Ranked variants of a minibinder against a lysozyme inhibitor

The target was a lysozyme inhibitor from Burkholderiaceae: MNVYRAVAVAILSLAPMVAAHAEGMCTEKEVVIFNCELEKTIASLCQSTESGTLTYRNGNGGKIGLQISDSKRIKKVFYFSNIPYAGGGEAHIGFSRLGYTYYLYDKTIRSDEGSTFSAGIVVYRGEKKISNISCNNNASIRERAYQEIAREKYRSIDAR

The starting design was this 80-residue minibinder: NLVKDIAESLNKDVSKFDVDEAVDIVKNNPHILEAVEKVAWSKKQEVLFMDSDDDEDTLKKLDKVEYFMDKLKELMEEMQ

Predicted complex (target, then binder):
């Protein structure tokens, strides 16, 4: 057996393993846009590589507790907004459920000692903030959100 | 489930709710007020992040419990 055949087999063996299971609650056929590890669950926003469908999932250990998708019949479910700060910025992905408005967020503050990152999920009922949960990992709203998700007017959520 | 019982009571007939009875309950059982708030908050977080049957009705009941608790606290503060 020559070196080319051995290398080709090794490369092919690694490719399926890399694509076998995506991060968080996203599937192997999805790209992770946001992955937030909470106390008991993981909340992820995923985009299908095949259809471009955006799916939010909150779950634990492969069990899906909540799933919201902009499937073929629901075109405008998720909305992106952001603002710059003098020393950083904040980005949001918003959606609604049962009369509540959810924001996935990340926030970057740059200082003399470096950057500070925070990310989480806030939930509103009208103007009242009902929930504010921080991610336990270094979650962020990834580049794909800026390019793939429809824009909306920014809404301040700074009472985190 | 204590949160469900309170929400159902409030939903059934708010106009019959007795403020003096509520104040007496809080005065005689201060730990129960704290426990109710913690359970209601915990249940609301669960429903906001997990699908189940009757989520909308459950959320409405929990909103009423929160409103009642806030108003009870305001009343207790004014009476001091």
């Amino acid at each position: 057996m020559n070196v080319y055949r051995a290398v080709a087999v090794a490369i092919l063996s690694l490719a399926p393993m890399v694509a076998a299971h995506a991060e968080g609650m996203c599937t192997e056929k999805e790209v992770v846009i946001f992955n937030c590890e909470l106390e008991k669950t993981i909340a992820s926003l995923c985009q299908s590589t095949e259809s471009g469908t955006l799916t939010y999932r909150n779950g634990n250990g492969g069990k899906i507790g909540l799933q919201i998708s902009d499937s073929k019949r629901i075109k405008k479910v998720f909305y992106f907004s952001n603002i710059p700060y003098a020393g950083g910025g904040e980005a949001h992905i918003g959606f609604s459920r049962l009369g509540y408005t959810y924001y996935l967020y990340d926030k970057t503050i740059r200082s003399d000692e470096g950057s500070t990152f925070s990310a989480g999920i806030v939930v509103y009922r009208g103007e009242k903030k009902i929930s504010n949960i921080s991610c336990n990992n270094n979650a962020s709203i990834r580049e794909r959100a800026y390019q793939e998700i429809a824009r909306e007017k920014y809404r301040s959520i700074d009472a985190r | 489930n204590l949160v469900k019982d309170i929400a159902e009571s409030l939903n059934k007939d708010v106009s019959k709710f007795d403020v003096d009875e509520a104040v007496d309950i809080v005065k005689n059982n201060p730990h129960i007020l704290e426990a109710v708030e913690k359970v209601a908050w915990s249940k609301k977080q669960e429903v906001l992040f997990m699908d189940s049957d009757d989520d909308e009705d459950t959320l409405k009941k929990l909103d009423k419990v929160e409103y009642f608790m806030d108003k009870l606290k305001e009343l207790m503060e004014e009476m001091q």

Nothing here was measured; every structure and every effect on binding was a computer prediction.

1. The replacement D51->L, in the binder's loop after helix 3, appeared in the model to leave binding no better or worse. Neither the starting design nor this mutant could be placed reliably on the target, so there were no contacts to compare. The starting design remained the baseline, the best design so far, on which each new mutant was built.

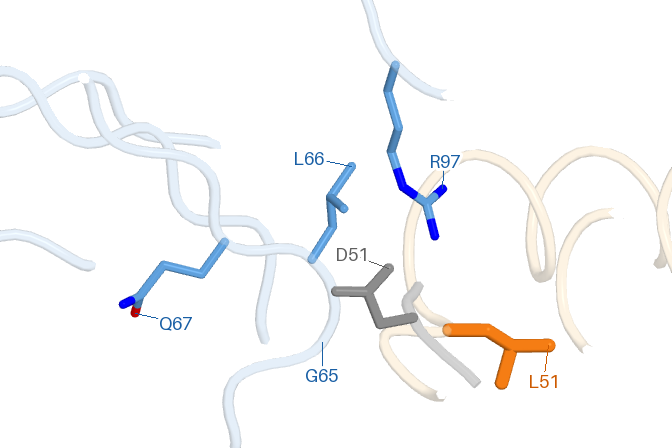
D51->L near target G65, L66, Q67 and R97, with the old side chain in gray, the new one in orange and target residues in blue. Only one of the repeated predictions is pictured each time, with dashes for its possible hydrogen bonds; the text goes by what most predictions agree on, which may be fewer bonds.

2. Following L48->W, in the binder's helix 3, predicted affinity decreased relative to the baseline. Tryptophan is much bulkier than leucine and may have been harder to accommodate, but with the docking uncertain for both designs, that was only a guess. Leucine stayed.

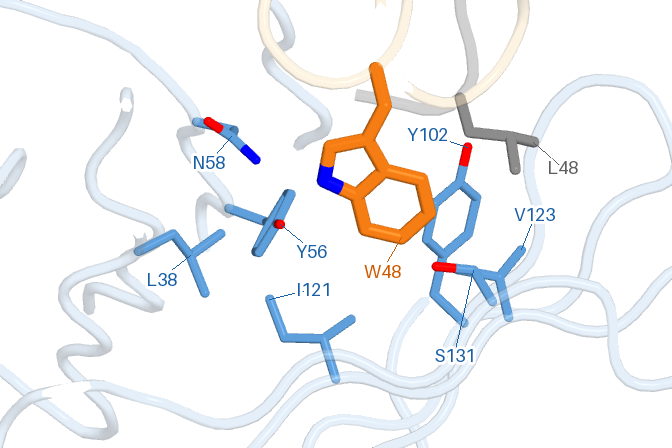
L48->W among target residues including Y56, N58, Y102, I121 and V123.

3. With F49->M, one position along helix 3, binding was predicted to be essentially untouched. An aromatic ring gave way to a flexible hydrophobic chain, but the binder still had no well-defined position on the target, so the tie said little about either side chain. The baseline kept F49.

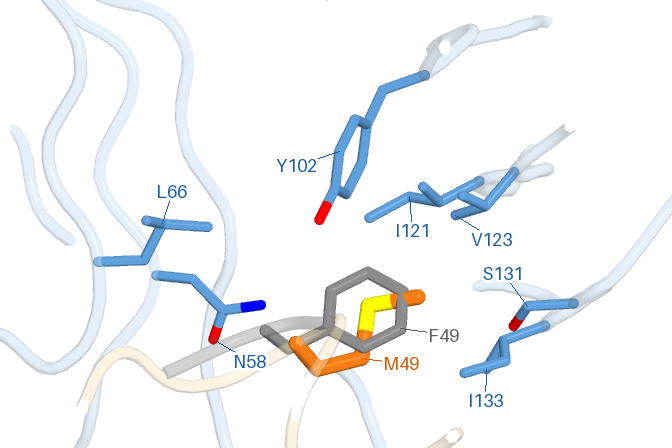
F49->M among target residues including N58, Y102, I121, V123 and I133.

4. In the model, V47->I, also in helix 3, left the binder better at binding the target. The binder now took up a well-defined position, although I47 itself only grazed target R97. So slight a contact hardly explained the gain; perhaps the extra carbon helped indirectly, through packing within the binder. This mutant became the baseline.

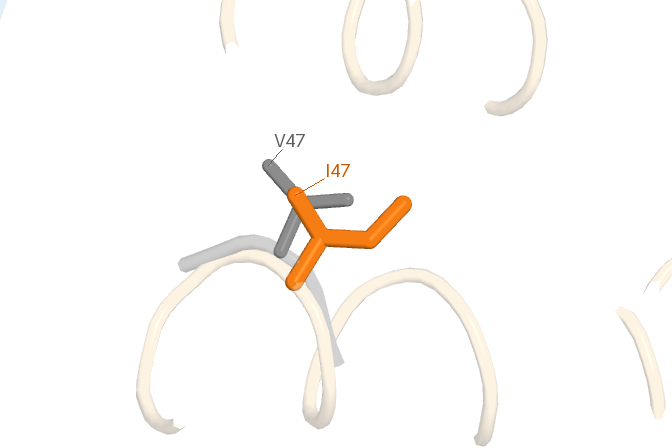
V47->I, with no target residue close enough to be drawn.

5. After F49->D, predicted affinity fell far below that of the new baseline. The binder's F49 had rested against target N58, Y102, I121, V123 and I133, while its backbone hydrogen-bonded to that of target L66. With aspartate, no reliable complex emerged. A small, charged side chain probably could not cover this largely hydrophobic strand surface and would have been costly to strip of water. The replacement was dropped.

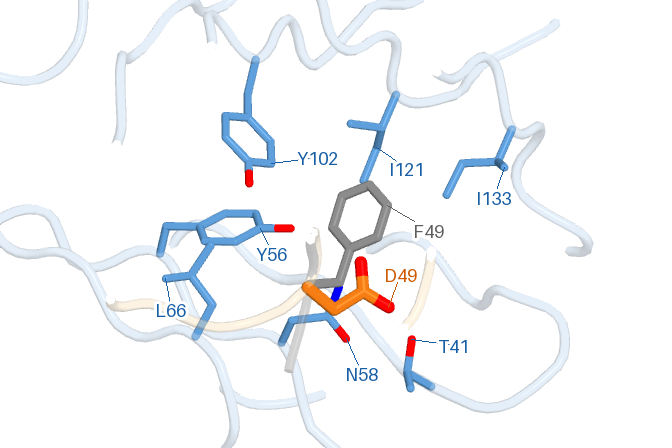
F49->D laid onto the baseline's pose, near target residues including N58, L66, Y102, I121 and I133.

6. With L48->P, binding was predicted to be severely compromised. The binder's L48 had lain against target Y100 and I130, with a hydrogen bond from its backbone to target Y102, whereas the mutant had no clear docking position. Proline lacks leucine's reach and tends to distort helices, so it may have disturbed both kinds of contact. The baseline stood.

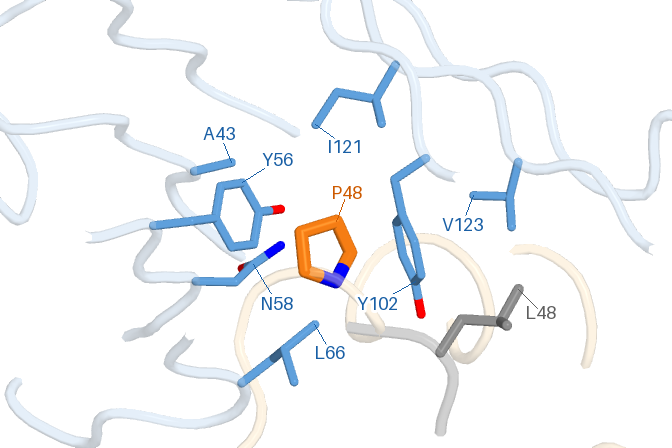
L48->P laid onto the baseline's pose, near target residues including Y56, Y102, I121 and V123.

7. L48->Q appeared in the model to leave the binder far worse at binding. The leucine's contacts with target Y100 and I130 again gave way to an uncertain placement. Glutamine suits a helix well, so the likelier problem, shared with proline, was the loss of a well-fitting hydrophobic side chain. Together with the earlier tryptophan, this suggested that both shape and nonpolar character mattered, and L48 was retained.

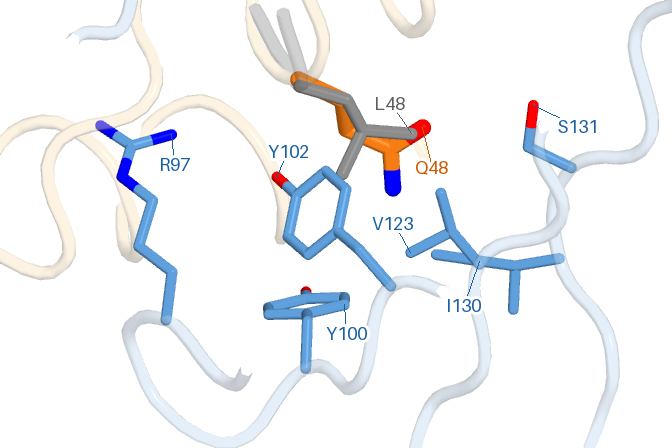
L48->Q near target R97, Y100, Y102, V123, I130 and S131.

8. Following S42->Y, in helix 3, predicted affinity was maintained at about the baseline level. The binder's serine had only brushed target K40, whereas tyrosine lay against target E39 and K40 and hydrogen-bonded to E39. The added contacts brought no evident benefit, possibly because those charged side chains were already well served by water. The replacement was not carried forward.

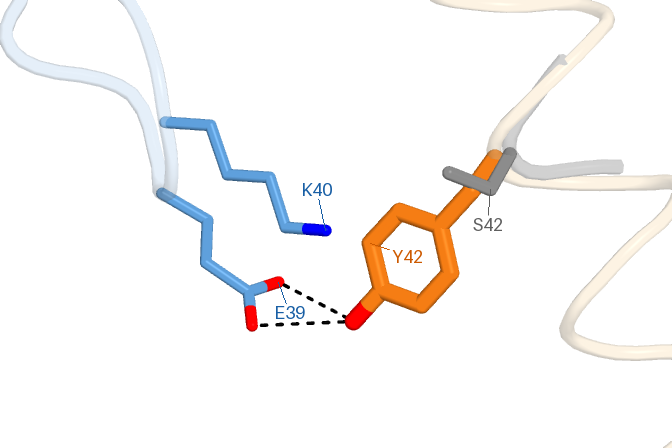
S42->Y beside target E39 and K40.

9. D51->L, now made on the baseline carrying I47, was predicted to compromise binding. The loop residue kept its backbone hydrogen bond to target R97, but the binder's F49 lost contact with target N58, suggesting a shift in the neighbouring segment. The same replacement had seemed neutral in the starting design, where there may have been no settled interface to disturb. D51 stayed.

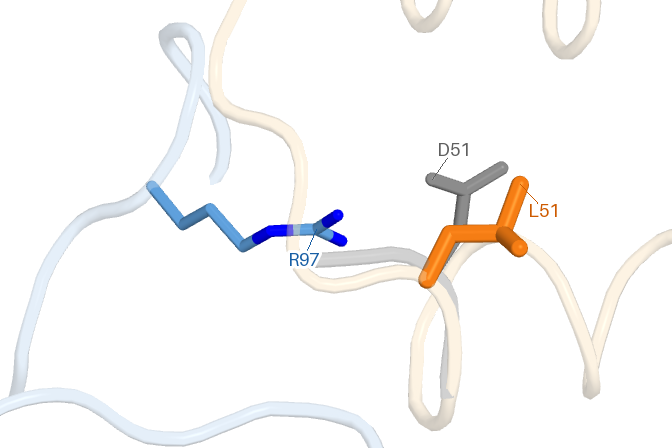
D51->L beside target R97.

10. In the model, D51->E left the binder neither better nor worse at binding. The backbone hydrogen bond to target R97 persisted, and although the binder's L48 lost contact with target Y100, there was no clear net cost. Set beside leucine, glutamate suggested that this loop position preferred an acidic, or at least polar, side chain and tolerated extra length. The baseline was unchanged.

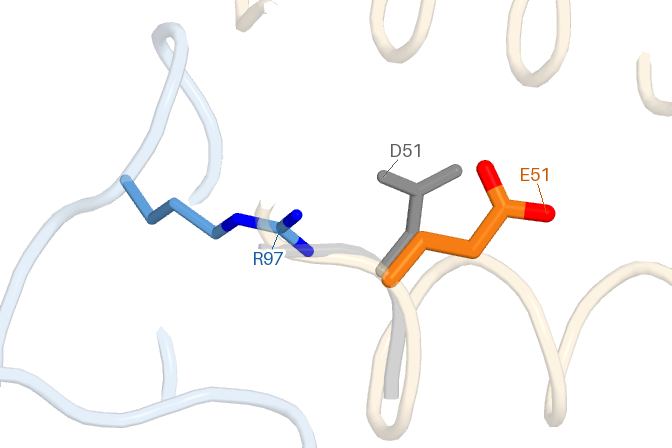
D51->E beside target R97.

11. Following E66->W, in the binder's helix 4, predicted affinity decreased sharply. E66 had formed a salt bridge with target R125, and the mutant could no longer be docked with confidence. Tryptophan removed the negative charge and added a large ring at once, and either change could have been responsible. Glutamate was kept.

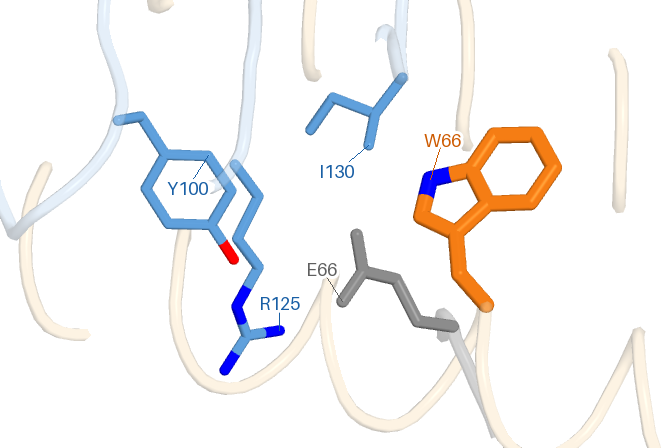
E66->W laid onto the baseline's pose, near target Y100, R125 and I130.

12. With D51->G, binding was predicted to suffer. Glycine lost the backbone hydrogen bond to target R97 and made no lasting contact of its own. The binder's F49 also lost its backbone bond to target L66, and its M50 parted from target N58. A new salt bridge from binder D55 to target R97 did not make up the difference. Glycine probably left the loop too flexible, and it was not adopted.

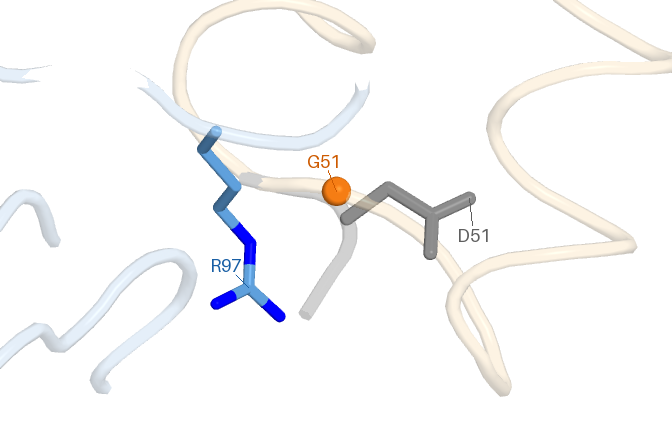
D51->G beside target R97.

13. M50->Y, in the same loop, appeared in the model to make the binder worse at binding. Methionine had fitted against target T41, N58, G59 and G65; tyrosine kept T41 and G65 but traded the others for target K63. Next door, the binder's F49 lost its contact with target N58 and its backbone bond to target L66. The rigid ring may have pushed this segment out of position, and M50 stayed.

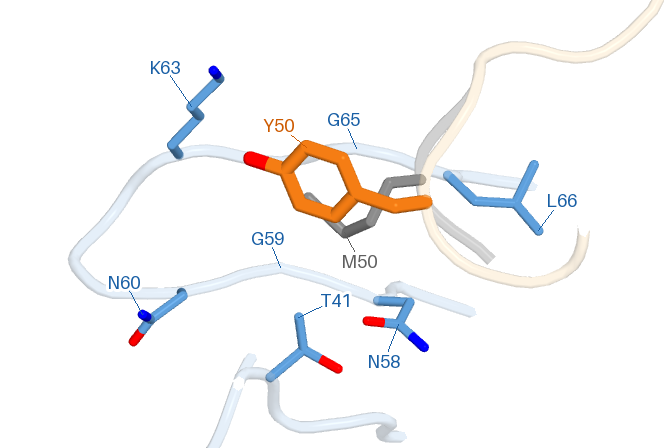
M50->Y among target residues including T41, N58, G59, K63 and G65.

14. After D63->E, in helix 4, predicted affinity dropped below the baseline. The binder's D63 had made a salt bridge with target R125, but glutamate, despite its identical charge, found no consistent partner. The binder's F49 also lost its contact with target N58 and its backbone bond to target L66. The salt bridge seemed to depend on side-chain length, and aspartate was retained.

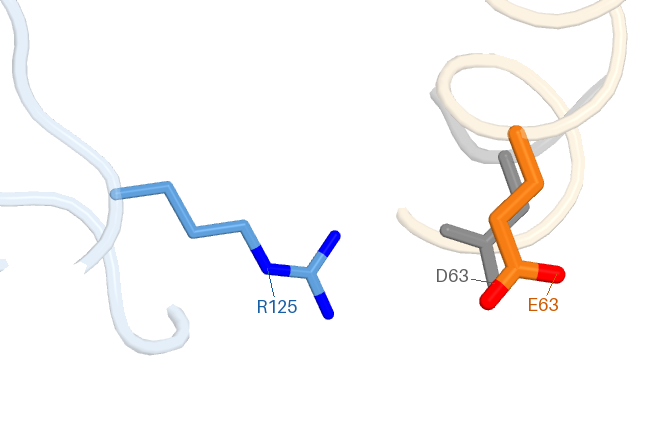
D63->E beside target R125.

15. With D63->K, binding was predicted to be compromised. The salt bridge to target R125 disappeared, and lysine formed no stable contact in its place. A positive charge near arginine may have been unfavorable, but since glutamate had also fallen short, loss of the aspartate's pairing was the simplest common explanation. The baseline held.

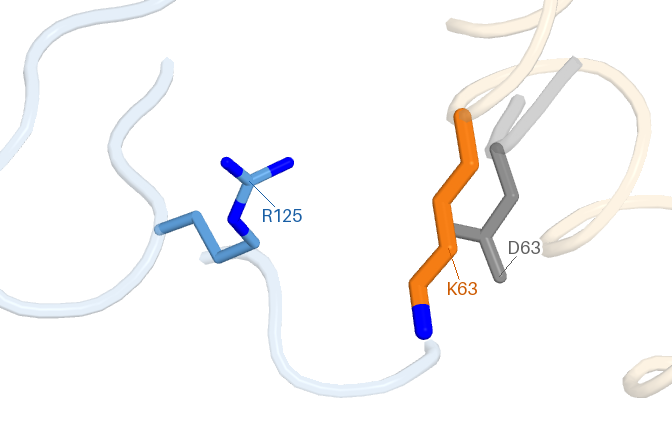
D63->K beside target R125.

16. In the model, M50->V left the binder worse at binding. Where the binder's methionine had reached target T41, N58, G59 and G65, the valine mutant gave no dependable arrangement to inspect. With both short, branched valine and bulky tyrosine disfavored, this patch seemed to suit a long, slender, flexible side chain. M50 was kept.

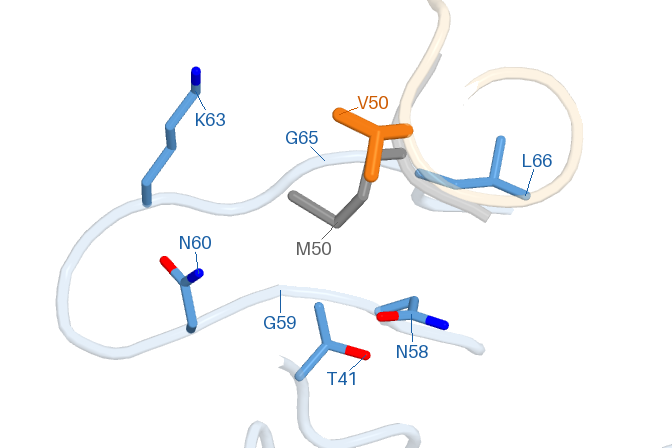
M50->V laid onto the baseline's pose, near target residues including T41, N58, G59 and G65.

17. Following W41->Q, in helix 3, predicted affinity increased over the baseline. The binder's tryptophan had leaned on target I133, while glutamine made only glancing contact with target I130 and S131. The contacts alone did not explain the gain, though removing a bulky ring may have let the helix sit more comfortably against the strand. This mutant, carrying Q41 and I47, became the baseline.

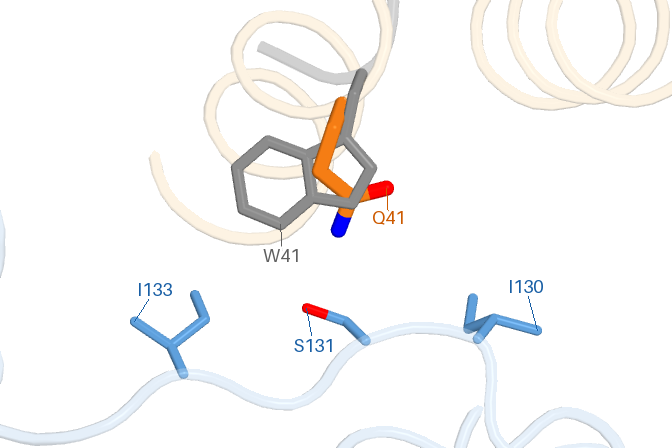
W41->Q near target I130, S131 and I133.

18. With K44->L, a turn further along helix 3, binding was predicted to be greatly improved. Lysine had lain against target I130 and hydrogen-bonded to its backbone; leucine gave up the bond and kept the packing. The binder's loop contacts also changed. Its M50 gained a backbone hydrogen bond to target R97 while leaving target T41 and N58. Its D51 met target L66 and formed a backbone-to-backbone bond with target G65, and its F49 lost the backbone bond to target L66. A nonpolar partner probably suited I130 better than a charged one, and the resettled loop may have contributed. The replacement was kept.

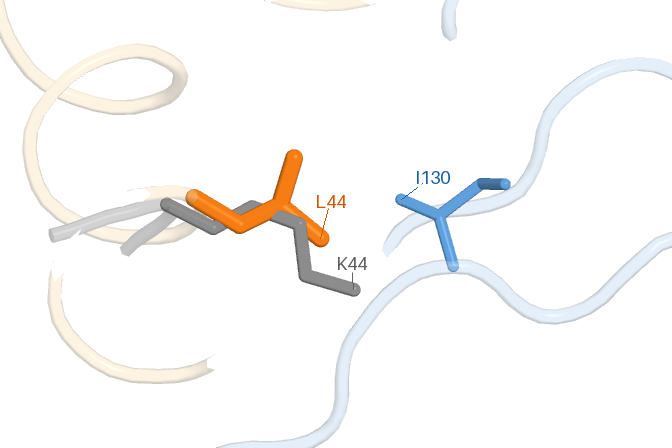
K44->L beside target I130.

The best design overall carried W41->Q/K44->L/V47->I, had a confidently modelled interface and was predicted to bind far better than the start: NLVKDIAESLNKDVSKFDVDEAVDIVKNNPHILEAVEKVAQSKLQEILFMDSDDDEDTLKKLDKVEYFMDKLKELMEEMQ

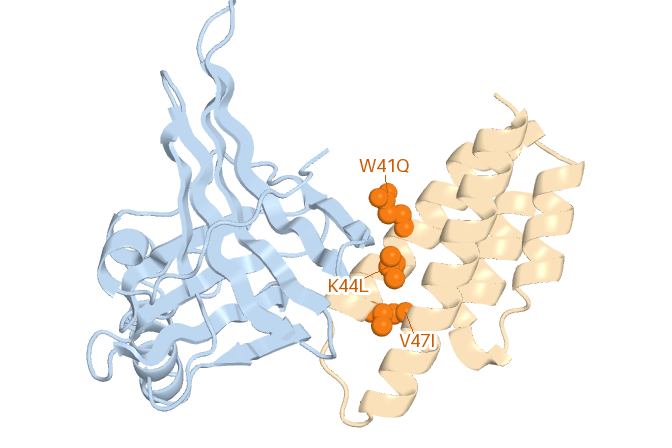
The whole final complex, with the target in pale blue, the binder in pale orange and the side chains from W41->Q/K44->L/V47->I as orange spheres.

What the predictions favored against this target was, first, a hydrophobic helix face laid across its strands. In the best design, binder F49 covered target N58, Y102, I121, V123 and I133, binder L48 met target Y100 and V123, and binder L44 met target I130. The preferred side chains were phenylalanine at 49 and leucine at 44 and 48, supported by isoleucine at 47 and glutamine at 41, which both helped with little direct contact. In the binder's loop, flexible methionine at 50 and an acidic residue at 51 were favored, with the backbone supplying hydrogen bonds to target R97 and G65.

The predictions also favored acidic residues on helix 4 facing target R125, namely aspartate at binder position 63 and glutamate at 66, the latter also hydrogen-bonding to target Y100. Other contacts appeared in the final model but were never varied. Binder Q45 hydrogen-bonded to target S131, binder D55, T58 and L59 gathered around target L98, binder L62 rested on target Y100, and binder D70 paired with target K128.

The changes most worth avoiding, by these predictions, were aspartate at binder position 49, proline or glutamine at 48, and tryptophan at 66. Smaller but clear penalties came with tryptophan at 48, tyrosine or valine at 50, glycine or leucine at 51 once the binder was docked, and glutamate or lysine at 63. Extra contacts alone, as with tyrosine at 42, were not enough: the modelled interface favored side chains matched in size and chemistry to the surface opposite them.